# Fitting a nanobody to a DUF3024 protein

An isoleucine on an exposed strand offers a binder both a backbone to pair with and a hydrophobic side chain to cover. It belongs to our target, a DUF3024 domain-containing protein from Desulfuromonadaceae.

Target sequence: MALPELLKKSAEKLLTEFCSQREPCCEQNHTRLTFRIGGDRVTLIEERWAYLEQGRWLIQPMAQFRYNSGLVQWSLHYFNSSKKCWVFYLNVGPSLDLAKLLRHVDDDPLHMFWS

Starting nanobody: QVQLVESGGGLVQAGGSLRLSCAASGRTSSIWLYGWFRQAQGKEREFVATISDIVDATYYTNSVKGRFTISRDDATNTVYLQMNSLKPEDTAIYYCAAQEGRRWPVVNGPTGFKYWGQGTQVTVSS

A model of the two together, with the target as the first chain:
């Protein structure tokens, strides 16, 4: 199920700002952030351009935000590498405020998101 | 323990289209990335496209952007490569490949891709 158009545009704006404020511009092999919107979810991805490794492009799942239209709220998920799946992040409950969930990812008090 | 079988290759005139299929079987739950690579005669195998359902992302080599589309059907565990506006330069053996989960997988090269299909020939005539 796709996000409503207004909500999609709001999420695009927030995530674009979030990712751009953390983009390295002048250093080798630095991690940058990108995002994808697919269906009812938004996925944050850490990307690394490893030019010293023959220009390889590497990725790592970081966070996923899922929208529940019935409850009109977002939930935050972290990636569990051993189970290879997204898991609901219990340290913050679902919220209609995507920016609030992004702040939790940025702060990362339990060290679940940032590599 | 993952088997990949490609199909859909053939001879086509420039400007034409082909759809490649890759049926995946076995222990596919551990796979994070599927991809298509190609090898022209006398050249090294090169990255064409990769797809990850984990992050809802697709990646393409520059020469195929806008012409090729990688997709995956989870119900049939099949990966596709829709190739449009084909050029003679696209002539190659096309390989399906799969990469198990790992930290920082490579998405634009063969590193980490453990499983490979037998290949299917695509020939684009002028």

All structures and binding outcomes here were computed, and none was measured. Numbering is sequential along each chain and follows no antibody scheme.

That isoleucine is target I59. In the starting model, the nanobody's CDR3 ran alongside it, pairing with the backbone of target W57 and I59. CDR2 lay across target T43, I45, P61 and F79, and CDR1 reached target K84. Each candidate was made from, and compared with, the best design so far, called the template.

## P105L

The P105L variant was predicted to bind more strongly, and it became the template. Leucine kept this CDR3 position's packing and backbone hydrogen bond with target I59. Elsewhere, binder S29 and I31 gained backbone hydrogen bonds to target K84, while binder W104 lost one to target Q60. Removing proline's constraint may have let the nanobody settle differently.

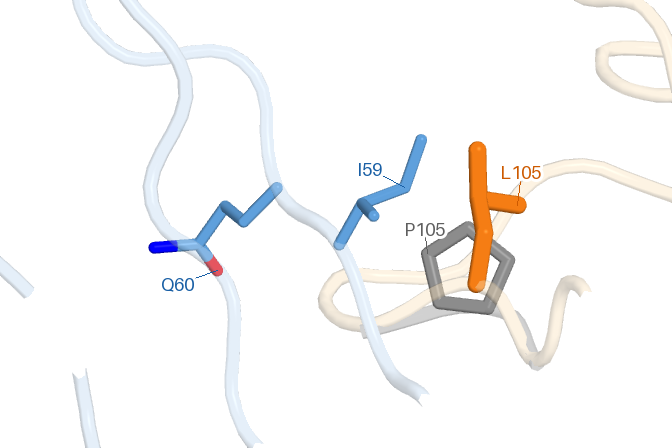
P105L, with the old side chain in gray, the new one in orange, and target I59 and Q60 in blue. These views use one predicted model apiece and draw its polar contacts as dashes; the text counts only contacts that most of the models share.

## I54A and N108D

Together, I54A and N108D were expected to weaken binding greatly, so the template stood. In CDR2, alanine still touched target F79 but no longer reached P61 or K84. In CDR3, aspartate held target W57 but lost R56 and the hydrogen bond to the G55 backbone. Reduced hydrophobic packing was a plausible cause, though this pair could not apportion the loss.

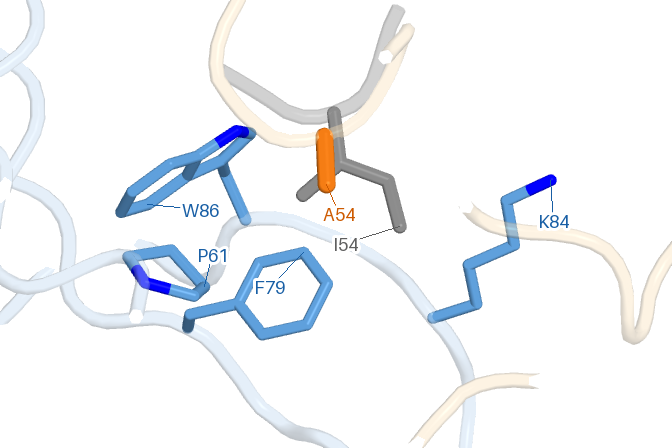
I54A beside target P61, F79, K84 and W86.

## W104R

The predicted outcome of W104R was a far less stable complex, and it was dropped. The CDR3 tryptophan had spanned two target strands, resting on E46 through R48 and L58 through Q60. Arginine hydrogen-bonded to target Q60 and S115, but gave up most of that packing and brought its charge close to target R48. The polar contacts apparently could not replace a broad ring.

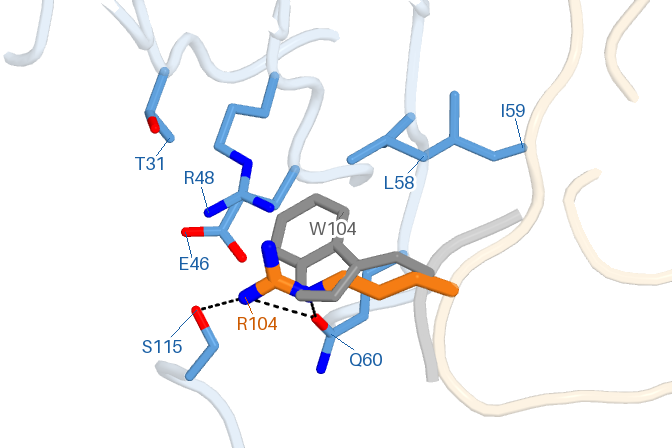
W104R among target residues including E46, R48, L58, Q60 and S115.

## R103D

Relative to the template, R103D strengthened the modelled association and was carried forward. This CDR3 arginine had only grazed target I59 and Q60, whereas aspartate hydrogen-bonded to Q60. The site carries several basic residues, so shedding a positive charge may have mattered at least as much as the new bond.

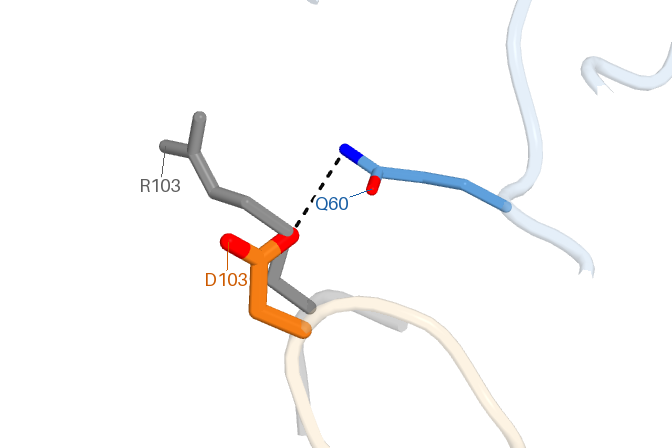
R103D next to target Q60.

## S30L and Y59N

Following S30L and Y59N, the nanobody was predicted to bind far more weakly, and neither was kept. Position 30 in CDR1 merely brushed target K84 with either side chain. In CDR2, tyrosine had covered target W57 and I59, while asparagine found no lasting partner. Binder V55, A57 and D103 also lost contacts, suggesting a wider loosening.

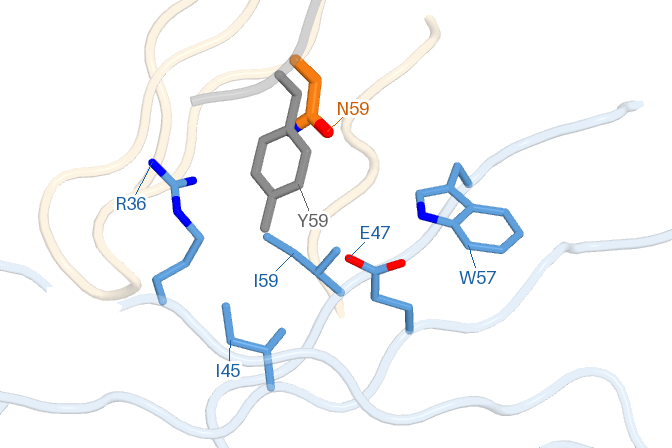
Y59N with target R36, I45, E47, W57 and I59.

## V107I and N108D

The candidate carrying V107I and N108D was predicted to bind about as strongly, leaving the template unchanged. Isoleucine preserved valine's backbone pairing with target W57 and its packing against W57 and I59. Aspartate stayed on target R56 and W57, bonding to the backbone of R56 in place of G55. This tolerance pointed to I54A as the likelier cause of the earlier paired loss.

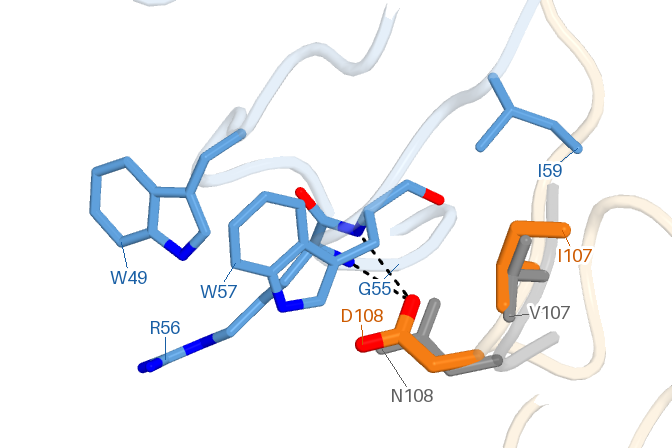
V107I and N108D near target W49, G55, R56, W57 and I59.

## I54N

I54N was expected to weaken binding sharply and was set aside. Like alanine, asparagine retained target F79 and the backbone hydrogen bond to W86, but lost P61 and K84. Binder D103 also lost its bond to target Q60. Since asparagine is not much smaller than isoleucine, the position seemed to need hydrophobic character as well as bulk.

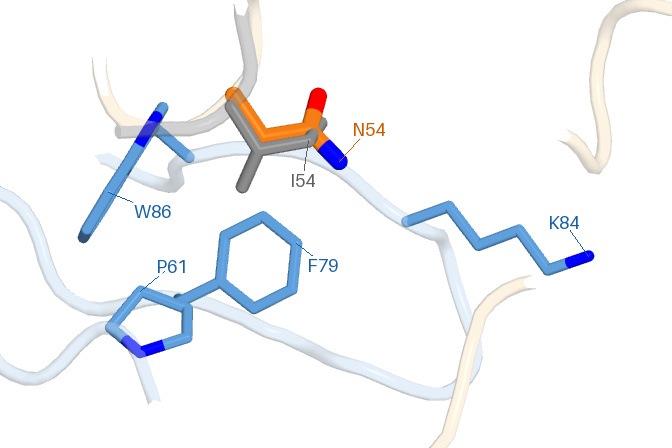
I54N beside target P61, F79, K84 and W86.

## I54R and Y59A

The computed outcome of I54R with Y59A was severe destabilization, so the template remained. The nanobody could not be placed reliably, leaving no new contacts to interpret. Presumably it was costly to put a charge against target P61 and F79 while removing the ring that covered target W57 and I59.

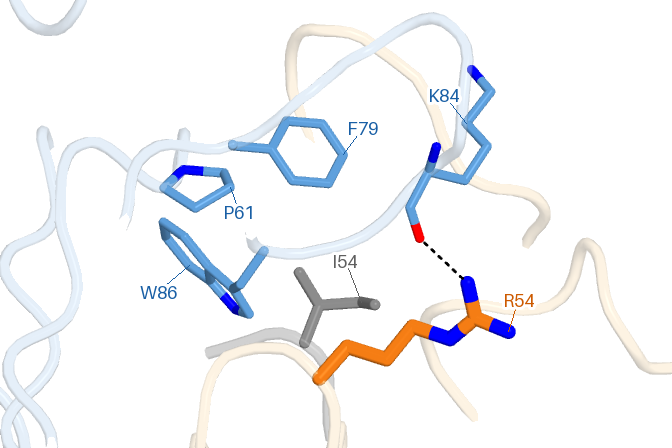
I54R with target P61, F79, K84 and W86.

## Y59L and W104T

Relative to the template, Y59L and W104T greatly weakened the predicted association, and both were discarded. Again, no dependable binding geometry emerged. Both aromatic rings had rested on the target strand bearing I59, and the smaller replacements probably could not cover the same surface. Whether leucine alone would serve remained unknown.

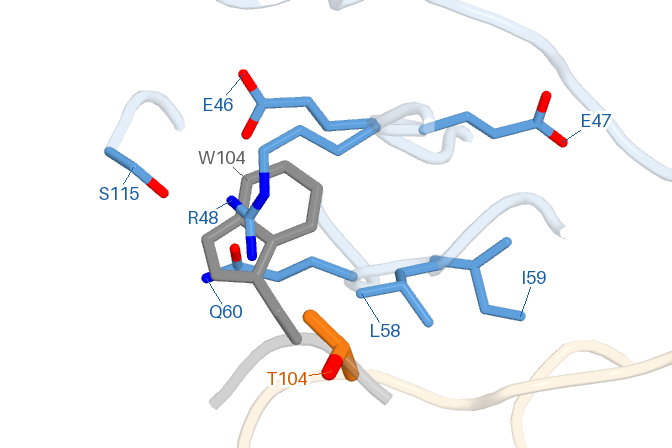
W104T with target E46, E47, R48, L58, I59, Q60 and S115.

## W32D and L105W

Following W32D and L105W, the nanobody was predicted to bind more strongly, and this candidate became the template. In CDR1, aspartate gave up tryptophan's packing on target F79 and S81 but formed a salt bridge with K84. The new CDR3 tryptophan kept the backbone pairing with target I59 and extended onto P61 and F79.

In effect, target F79 traded a ring from one loop for a ring from another. CDR2 adjusted too: binder I54 left target P61 and packed against W86, while binder D53 and D56 gained contacts with target R41 and G38, respectively. Either replacement, or both, could have supplied the gain.

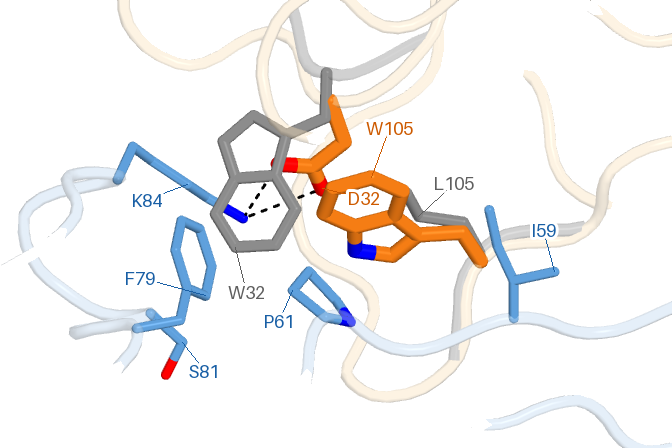
L105W and W32D with target I59, P61, F79, S81 and K84.

## Y59N

The Y59N variant was predicted to bind less strongly and was not retained. Tyrosine had been lying against target R36, W57 and I59, whereas asparagine scarcely reached R36. A new salt bridge between binder R102 and target E53 evidently did not compensate. Made alone, the replacement supported a role for the tyrosine's broad surface.

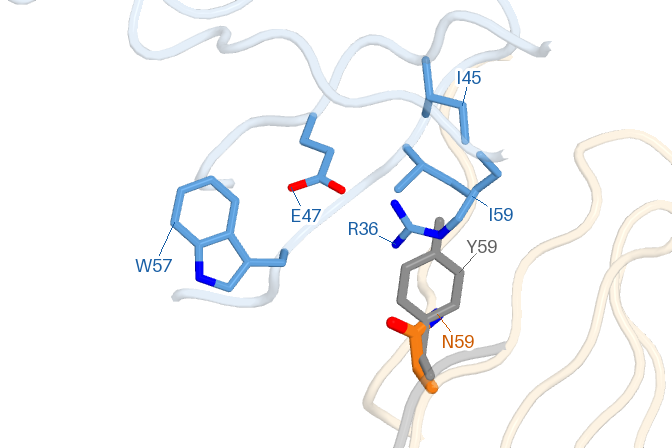
Y59N near target R36, I45, E47, W57 and I59.

## D32S and W105L

D32S with W105L was expected to weaken binding, so the template held. Serine lost the salt bridge to target K84, and leucine kept target I59 but fell short of P61 and F79. Binder D56 also lost its salt bridge to target R41. Both charge pairing and packing may have contributed.

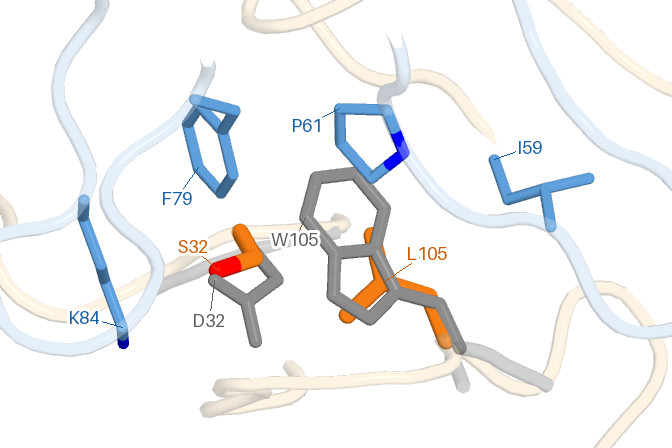
W105L and D32S with target I59, P61, F79 and K84.

## V55S and D103M

The predicted outcome of V55S and D103M was a much less stable complex, and the pair was rejected. The model gave no trustworthy placement. In the template, this CDR2 valine sat on target T43, I45 and P61, a largely nonpolar patch that serine should suit poorly. Methionine could not be expected to reproduce aspartate's side-chain bond to target Q60 either.

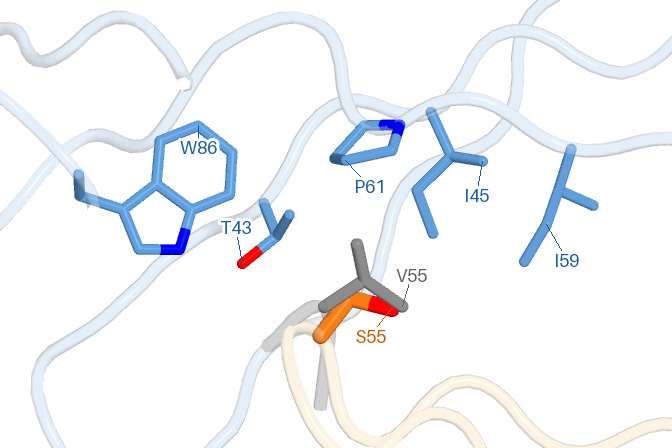
V55S with target T43, I45, I59, P61 and W86.

## D103S

Relative to the template, D103S did not appreciably alter the modelled association, and aspartate stayed. Serine maintained both the backbone and side-chain hydrogen bonds to target Q60, although binder V106 slipped off target R56. A negative charge therefore seemed unnecessary here.

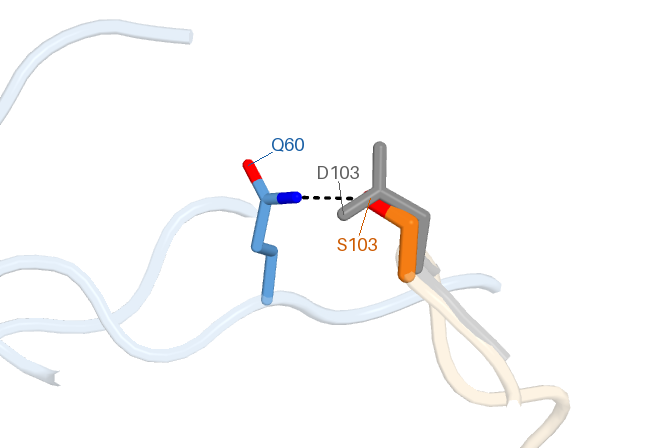
D103S next to target Q60.

## D103Q

Following D103Q, the nanobody was predicted to bind about as strongly as before, and the template was again retained. Glutamine only skimmed target I59 and Q60, so even the hydrogen bonds looked dispensable. The earlier gain may have come mainly from removing arginine, and V55S became the stronger suspect in its pairing with D103M.

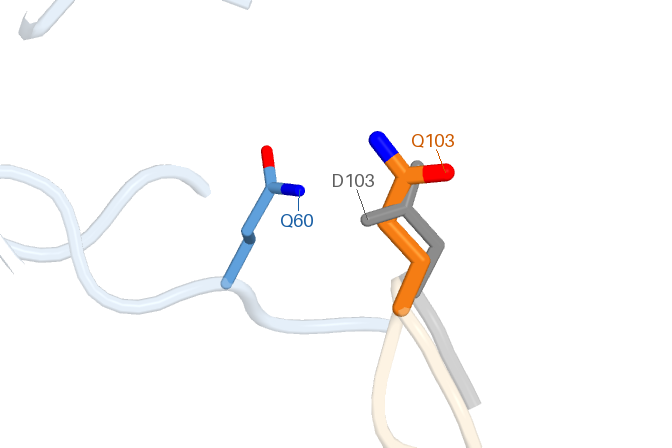
D103Q next to target Q60.

## W105L and V107I

The candidate with W105L and V107I was expected to bind less strongly and was not adopted. Isoleucine reproduced valine's contacts, but leucine again withdrew from target P61 and F79, and CDR2 again lost its bonds to target R41. Since V107I had been tolerated in another pair, losing the tryptophan was the likelier cause.

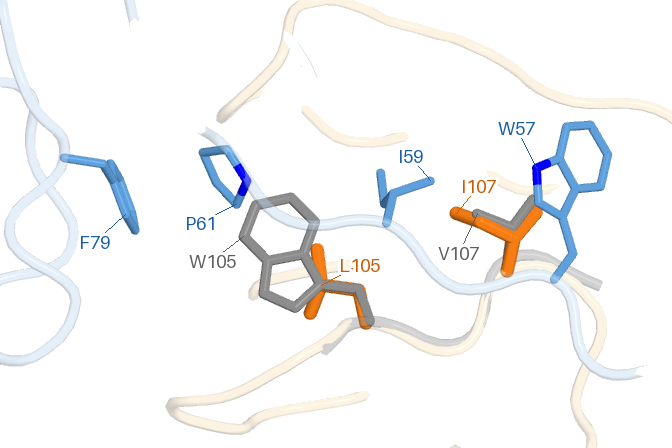
W105L and V107I with target W57, I59, P61 and F79.

## The final design: W32D, R103D and P105W

The best design carried W32D, R103D and P105W, the last reached by way of leucine. It was predicted to bind far better than the starting nanobody, with a confidently modelled interface.

Final sequence: QVQLVESGGGLVQAGGSLRLSCAASGRTSSIDLYGWFRQAQGKEREFVATISDIVDATYYTNSVKGRFTISRDDATNTVYLQMNSLKPEDTAIYYCAAQEGRDWWVVNGPTGFKYWGQGTQVTVSS

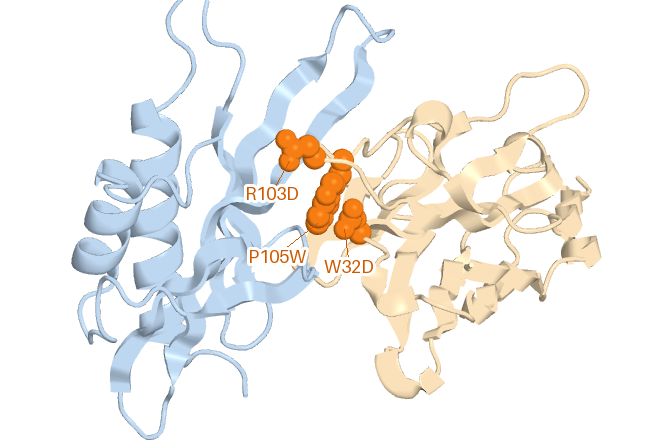
The final complex, with the target in pale blue, the binder in pale orange, and side chains that differ from the start as orange spheres.

## What this target wants

The predictions favored a CDR3 whose positions 105 and 107 paired with the backbone of target I59 and W57, surrounded by broad aromatic side chains. Binder W104 and Y59 had the most direct support. Tryptophan at 105, reaching target P61 and F79, also appeared useful, as did aspartate at 32 facing target K84, though neither was tested alone. In CDR2, the models favored hydrophobic I54 and probably V55, with D56 paired to target R41.

Binder position 103 accepted aspartate, serine or glutamine, and V107I with N108D was tolerated. The predictions argued against arginine at binder 103 or 104, and against small or polar replacements at 54, 59, 104 and probably 55.